# Editing an antibody against a Saprospiraceae SPOR domain

A lysine near the start of a target helix stands out at this site, with three acidic antibody side chains gathered around it in the starting model. The target is a SPOR domain-containing protein from a Saprospiraceae bacterium.

Target: MDSNTETAVKEYNNNQLAQTMIPVYTIQFKITSDRHEMERELATFRNEYNLKPKWTQKGPYYYLKAGAYRTKLEGYADMKAISTKYPGAFYRRKVKKQLILD

Starting antibody Fv: VH: QVQLQETGGGLVQPGGSMKISCVTSGFTFSENEMSWVRQSPGKGLEWVAEIDIKRDGGTTYYAPSVKGRFTVSRDDSQNMVYLQMNNLRAEDTGIYYCAQPDINLQTLKYWGQGTTVTVSS VL: DIVLTQTPLTLPVSPGQRATISCRASQSLNQDRIILLNWYQQKPGQPPKLLVHALSTLASGVPARFSGSGSGTDFTLTIHPVEPEDFATYYCQQKFRNVWTFGGGTKLEIK

Modelled complex:
Amino acid sequence: MDSNTETAVKEYNNNQLAQTMIPVYTIQFKITSDRHEMERELATFRNEYNLKPKWTQKGPYYYLKAGAYRTKLEGYADMKAISTKYPGAFYRRKVKKQLILD
Amino acid sequence: QVQLQETGGGLVQPGGSMKISCVTSGFTFSENEMSWVRQSPGKGLEWVAEIDIKRDGGTTYYAPSVKGRFTVSRDDSQNMVYLQMNNLRAEDTGIYYCAQPDINLQTLKYWGQGTTVTVSS
Amino acid sequence: DIVLTQTPLTLPVSPGQRATISCRASQSLNQDRIILLNWYQQKPGQPPKLLVHALSTLASGVPARFSGSGSGTDFTLTIHPVEPEDFATYYCQQKFRNVWTFGGGTKLEIK
């Protein structure tokens, strides 16, 4: 097998993995109804964890989340670090119908 | 339709061992965590053990009351979850349910009918 | 670990009346934690069934006479009016980290 063929097979396999192994987990680390607390927590979080946090809102509550992982093992180091300050942090799994609604 | 069915319960002496099983259908078993919950007249509902999906490392979790004595495992090819129970005590007596968690809601969404384990001399 | 304590252990009521079941947590559940308090109904010879999740959201098919509420350490499940099919045992539940915790149960009995 020549080097051009090996390179082409490797690129094909990497593209298939990227298409089929989308991130399905995020870490939800806080819920709050206080907009100012949310803004403070997001700013502090970015500085402490080198992750871009985000939020979603449902009713009066802001759901603070960070990270995107294909498996819980991929997020293990982040979960361990985040859980030190946020002991209630847990993985949320993406639901297909959320993609339709957003 | 989601179905969970526990089997393997019965009478066992203190210090003995028993393995119970749960066969599942109606959902993609390999993509779902599984939990064991037991129930006794004296203690009500008590979570016992949980196992993650293999893609997430198949990590196991145990209640303090059973840690070191019980082992949860799964067979994705047969859609089965197991609970190996060693060094059984009278307080382990109860109905054992397998249940499917919803990790986003942190609920136990589907439950089996249960199998009875009796630890008595 | 968080302990959930339910009261009363047994609640006698007549159909048509209001039933109020209490669940107390051993530690305060702040606003972000109260979303994770859940309730189950169990009838004799059956497994538990999810009734309420996220404090106050009814599971699919659960009638509007059920309601959940509370904050801090104190949570309630209310049934009004009580129907004959509601006589059962009710459990509150939460999960913290990797540990599931149930209340001791409240048996709703016909008076």

HC and LC mark the antibody's heavy and light chains, numbered sequentially along each. Every structure and binding outcome here is a prediction, with nothing measured. Each mutant is compared with the parent sequence, the best design up to that point.

## HC D56→Y, LC I34→D and LC R97→L

Predicted binding is much weaker, and the mutant finds no reliable pose. In the parent sequence, HC D56 in CDR-H2 hydrogen-bonds to target Y25 and the K72 backbone, while LC R97 in CDR-L3 bonds to the target P87 backbone. Bulky tyrosine and nonpolar leucine plausibly disrupt these bonds. LC I34 only grazes target Y61.

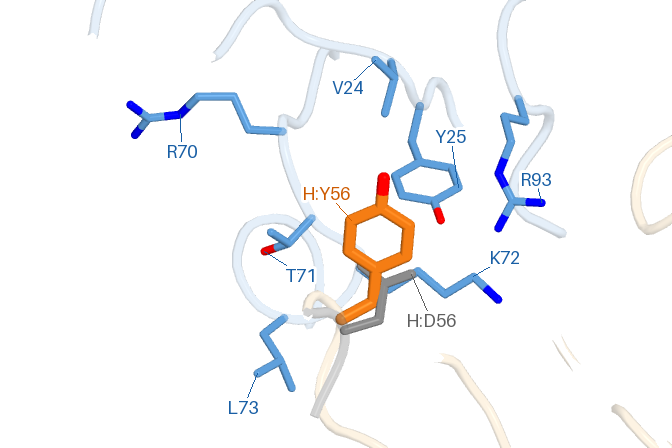
HC D56→Y overlaid on the parent pose near target Y25 and K72, with the old side chain gray, the new orange and the target blue. Dashes in these pictures mark polar contacts in a single prediction; only those that persist from model to model count as bonds in the text.

## HC I103→V, LC I35→L and LC F96→L

These edits are predicted to be harmless but bring no gain, so the parent sequence stays. HC V103 still rests on target R93, and LC L35 on I31 and Y61. LC L96 loosens against target P87 and G88, and HC R55 loses its packing on T71. Modest hydrophobic swaps seem tolerated here.

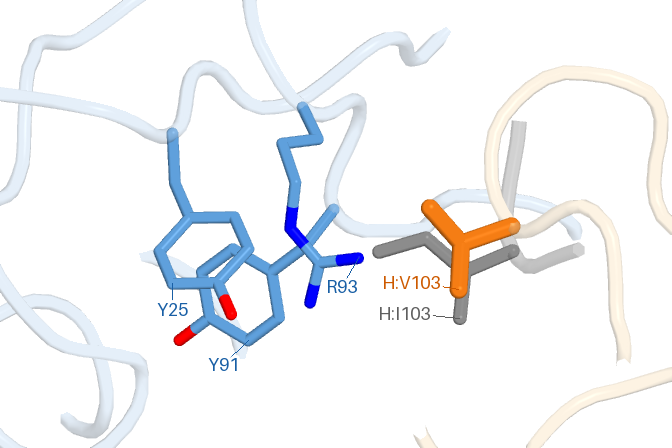
HC I103→V beside target Y25, Y91 and R93.

## HC D56→N, HC G57→E and LC R97→L

By the model, this mutant is far less likely to bind, and its placement is uncertain. Asparagine keeps the shape of HC D56 but drops its charge beside target K72. Glutamate adds bulk where glycine skims target L73, and LC R97 is again lost, so no single cause can be assigned.

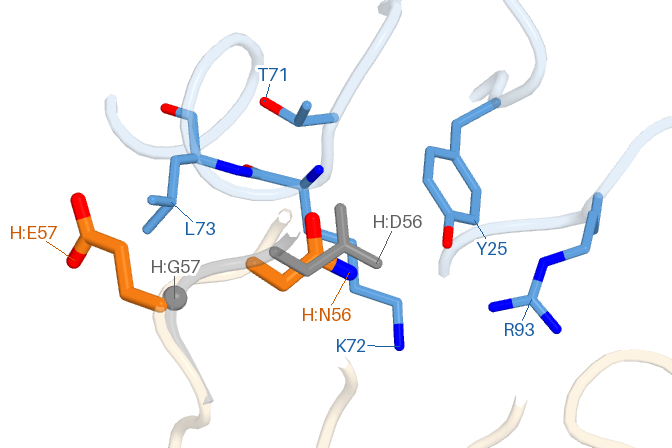
HC D56→N and G57→E overlaid on the parent pose near target Y25, K72 and L73.

## LC I35→F and LC F96→Q

The pair is predicted to be helpful and carries forward. LC F35 in CDR-L1 packs against target I31 without isoleucine's Y61 contact, while Q96 keeps phenylalanine's contacts with P87 and G88. HC R55 eases off target T71. These contacts do not explain the gain.

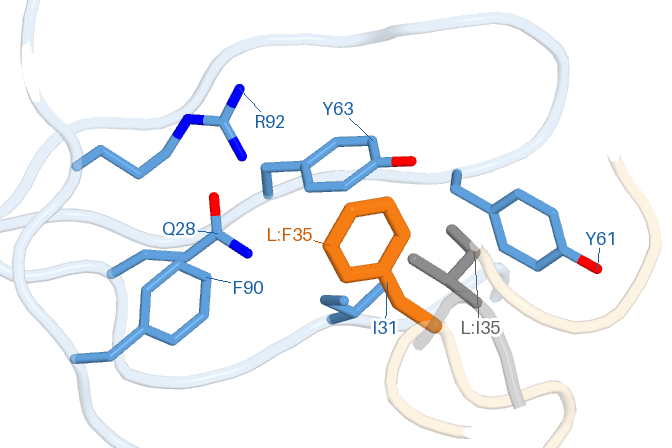
LC I35→F near target I31, Y61 and Y63.

## HC E33→W, HC N104→Q and LC Q31→K

Predicted binding becomes much weaker, with no dependable pose. Tryptophan cannot replace the salt bridges from HC E33 to target K72 and R93. Glutamine's extra length may upset the hydrogen bonds of HC N104 along the target's R92–R93 strand. At LC 31, lysine brings positive charge near target K30.

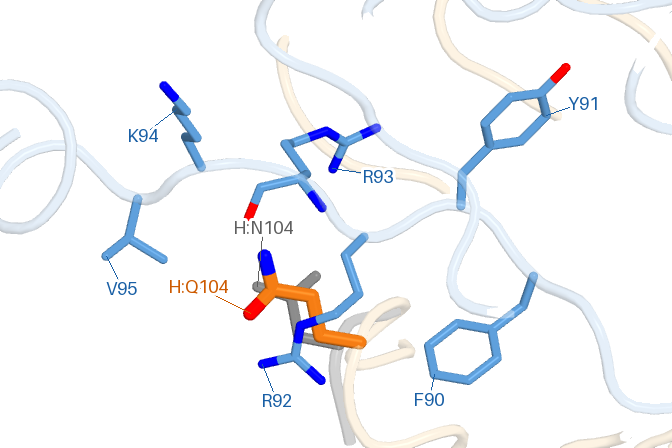
HC N104→Q overlaid on the parent pose along target F90 to V95.

## HC E31→W, HC R55→T and LC Q31→K

Together these are predicted to be harmful. HC W31 gains a backbone hydrogen bond to target R93, and T55 stays marginal at T71. LC K31 brushes only target K30, a potentially repulsive neighbor. Indirect losses may matter too: HC N104 stops packing on target R93, and LC R97 loses a bond to the S83 backbone.

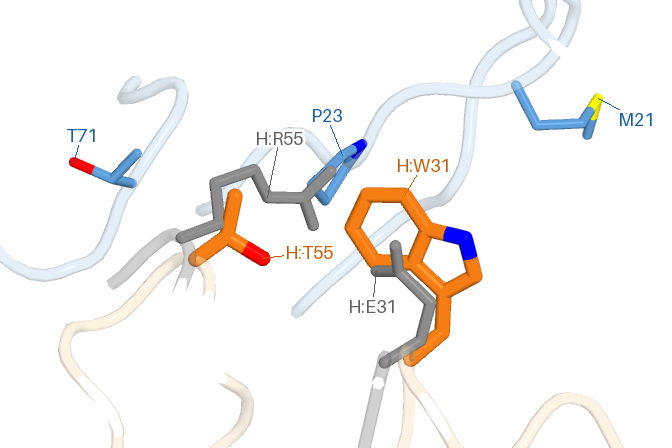
HC E31→W and R55→T with target M21, P23 and T71.

## HC E33→L and LC Q96→R

The model makes this mutant less likely to bind. HC L33 forfeits both salt bridges and merely grazes target K72, while LC R96 keeps P87 but loses G88. A new backbone bond from HC E31 to target R93 apparently cannot offset losing an acid between two basic residues.

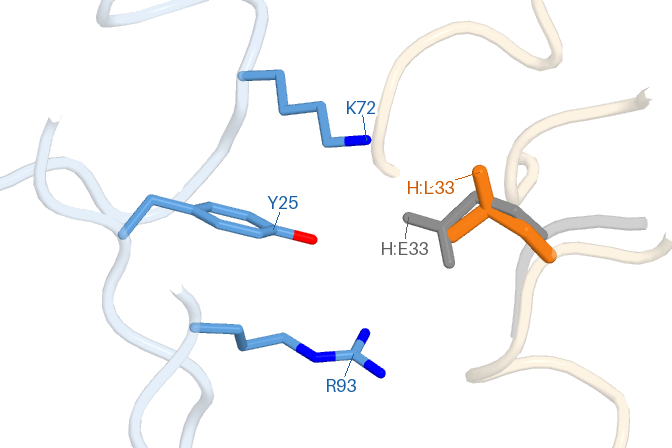
HC E33→L beside target Y25, K72 and R93.

## HC T107→V and LC R33→L

Predicted binding is stronger, and both edits join the parent sequence. Neither old residue holds a steady target contact; afterward, HC V107 still has none and LC L33 just reaches target Y61. Shedding positive charge near a basic surface may help, but the contacts say little.

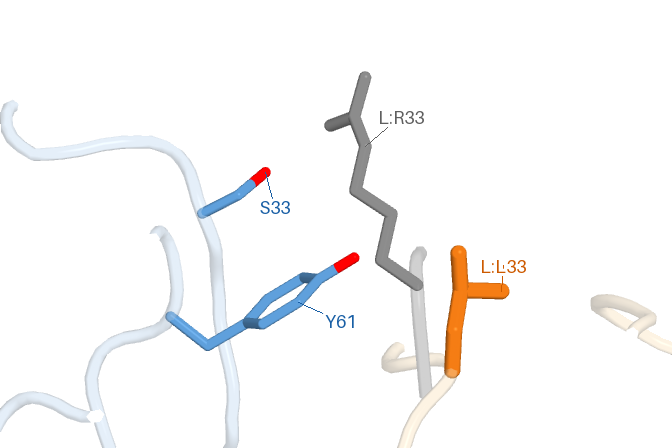
LC R33→L near target S33 and Y61.

## HC D56→E and HC I103→T

This combination is predicted to be very harmful. HC E56 keeps aspartate's bonds and adds packing on target T71, but T103 gives up isoleucine's packing on R93. That arginine also trades its salt bridge with HC E33 for one with HC E31, and lies close to like-charged HC R55. The rearranged charge network may be the cost.

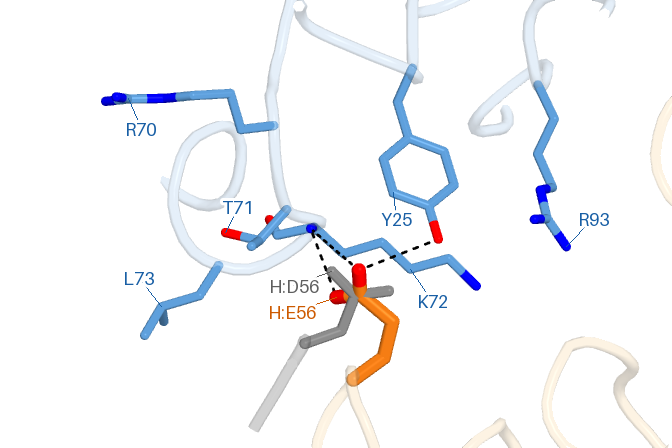
HC D56→E among target Y25, T71, K72 and R93.

## LC Q31→L, LC T57→V and LC N98→G

This mutant is more likely to bind, by the model, and becomes the parent sequence. Where glutamine only brushed target K30, LC L31 packs against I31, T32 and Y61, a patch suited to a hydrophobic side chain. The pose shifts, LC D32 forms a salt bridge with target K30, and LC L33 settles on P87. LC positions 57 and 98 make no steady contact before or after, though either could contribute indirectly.

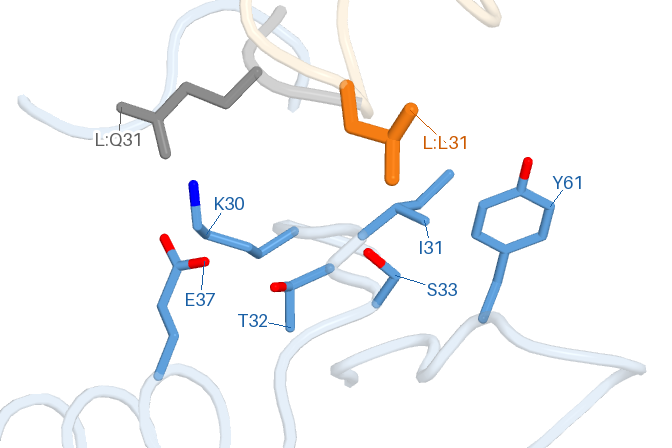
LC Q31→L near target K30, I31, T32 and Y61.

## HC I103→W and LC R97→H

Much weaker binding is predicted. HC W103 keeps target R93 and adds K72 packing and a bond to the Y91 backbone. LC H97 retains arginine's bonds to the target S83 and P87 backbones but loses T84. Histidine may be too short for this helix end, or tryptophan may crowd the charged cluster.

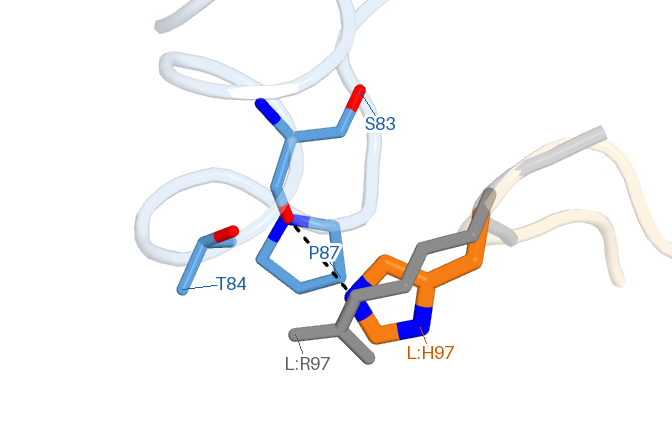
LC R97→H beside target S83, T84 and P87.

## HC D52→Y, HC I103→E and LC L31→I

The three edits are predicted to be harmful. HC Y52 replaces a salt bridge to target K72 with packing. HC E103 bridges to both K72 and R93, but HC E33 loses R93 and HC R55 lies close to it, so the new acid seems to displace an existing pairing. LC I31 keeps only target I31, losing T32 and Y61.

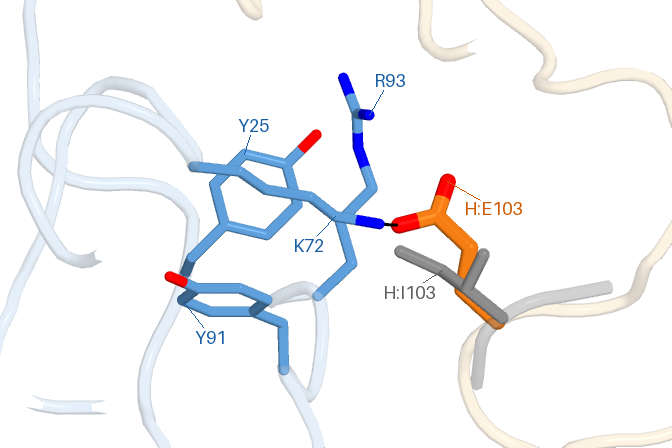
HC I103→E beside target K72, Y91 and R93.

## HC D56→E and HC N104→L

By the model, binding is far less likely, and no convincing pose emerges. Leucine lacks the amide with which HC N104 in CDR-H3 bonds to the target R93 backbone. The longer acid at HC 56 may share the blame.

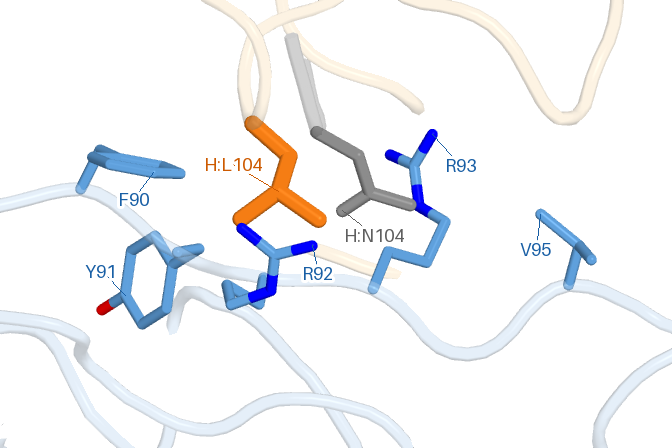
HC N104→L overlaid on the parent pose near target R92 and R93.

## HC D56→E, HC G57→S and LC L31→T

Predicted binding is again much weaker. HC E56 preserves aspartate's contacts, while S57 loses glycine's light touch on target L73. The smaller, polar LC T31 leaves the target's I31, T32 and Y61 patch for K30. The pose shifts, and LC D32, L33 and L36 lose packing on target I31, P87 and G88 respectively, suggesting that CDR-L1 contacts depend on one another.

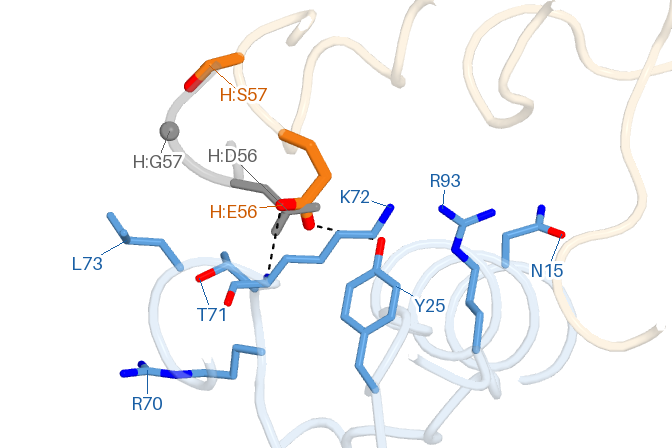
HC D56→E and G57→S near target Y25, K72 and L73.

## HC I53→Q and LC R97→M

The model predicts this pair to be very harmful. HC Q53 turns a faint contact with target Y25 into a hydrogen bond. LC M97 keeps P87 but cannot donate arginine's side-chain bonds to the target S83 and T84 backbones, a plausible cause. LC L33 and L36 also lose their packing on the target's P87–G88 loop.

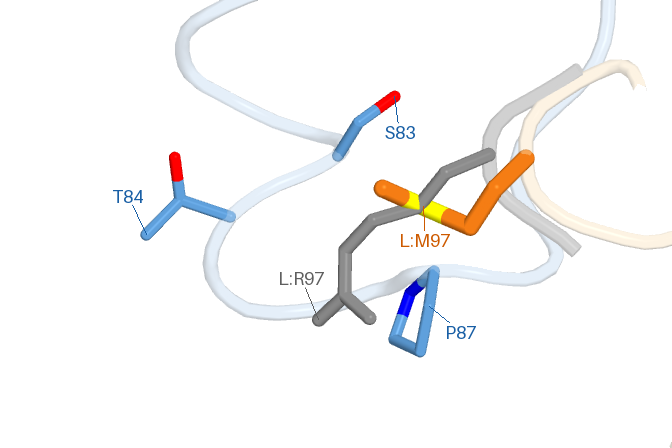
LC R97→M beside target S83, T84 and P87.

## HC G57→Q, LC L33→G and LC Q96→R

This mutant is much less likely to bind, by the model. HC Q57 only skims target N14 and L73, and LC R96 keeps the P87 contact. Glycine removes the packing of LC L33 on P87 and may loosen CDR-L1. The pose shifts, and LC L31 loses its whole patch, though LC I34 reaches target I31.

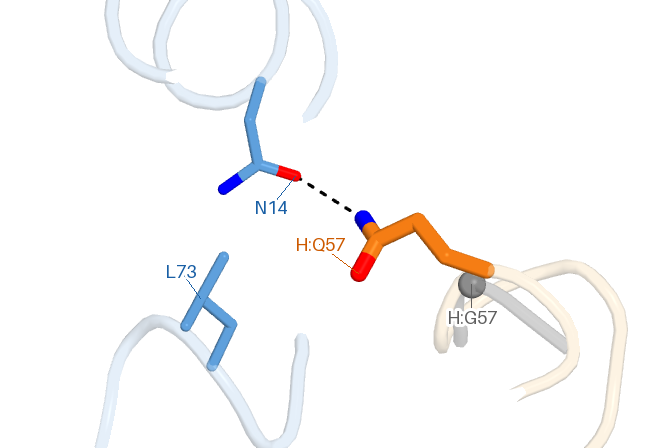
HC G57→Q near target N14 and L73, with the parent binder overlaid on the mutant pose.

## What this target wants

The best design carries HC T107→V and LC Q31→L, R33→L, I35→F, T57→V, F96→Q and N98→G. Its predicted binding is much stronger than the start's, with a confidently modelled interface.

Final sequence: VH: QVQLQETGGGLVQPGGSMKISCVTSGFTFSENEMSWVRQSPGKGLEWVAEIDIKRDGGTTYYAPSVKGRFTVSRDDSQNMVYLQMNNLRAEDTGIYYCAQPDINLQVLKYWGQGTTVTVSS VL: DIVLTQTPLTLPVSPGQRATISCRASQSLNLDLIFLLNWYQQKPGQPPKLLVHALSVLASGVPARFSGSGSGTDFTLTIHPVEPEDFATYYCQQKQRGVWTFGGGTKLEIK

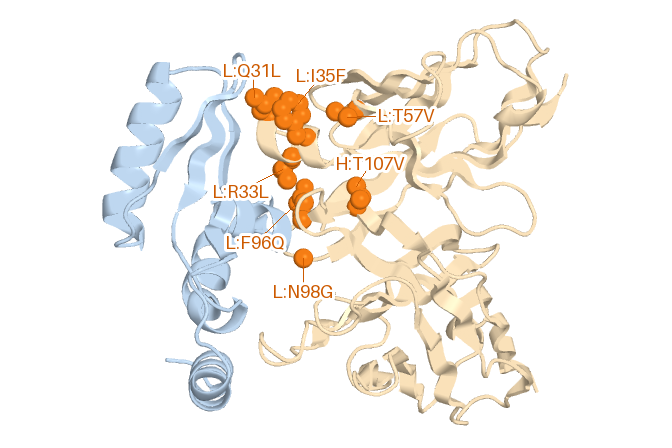
The final complex, target pale blue and binder pale orange, with changed side chains as orange spheres.

Since no edit was tested alone, individual preferences remain inferences. On the heavy chain, the predictions favor acids around target K72 and R93: E33, D52 and a short D56, which also bonds to Y25. They favor isoleucine or valine at HC 103 and asparagine at HC 104 against R93, with HC Q106 resting on target F90.

On the light chain, they favor hydrophobic L31 and F35 over target I31 and Y61, acidic D32 beside K30, and L33, L36 and Q96 along P87 and G88. LC R97 supplies long-reaching hydrogen-bond donors for the S83 and T84 backbones.

The predictions argue against replacing HC D56, HC G57 or LC R97, since every mutant doing so fares far worse. They also disfavor removing the acids at HC 33 and 52, lysine at LC 31, arginine at LC 96, and bulky or polar residues at HC 103, even when these add contacts.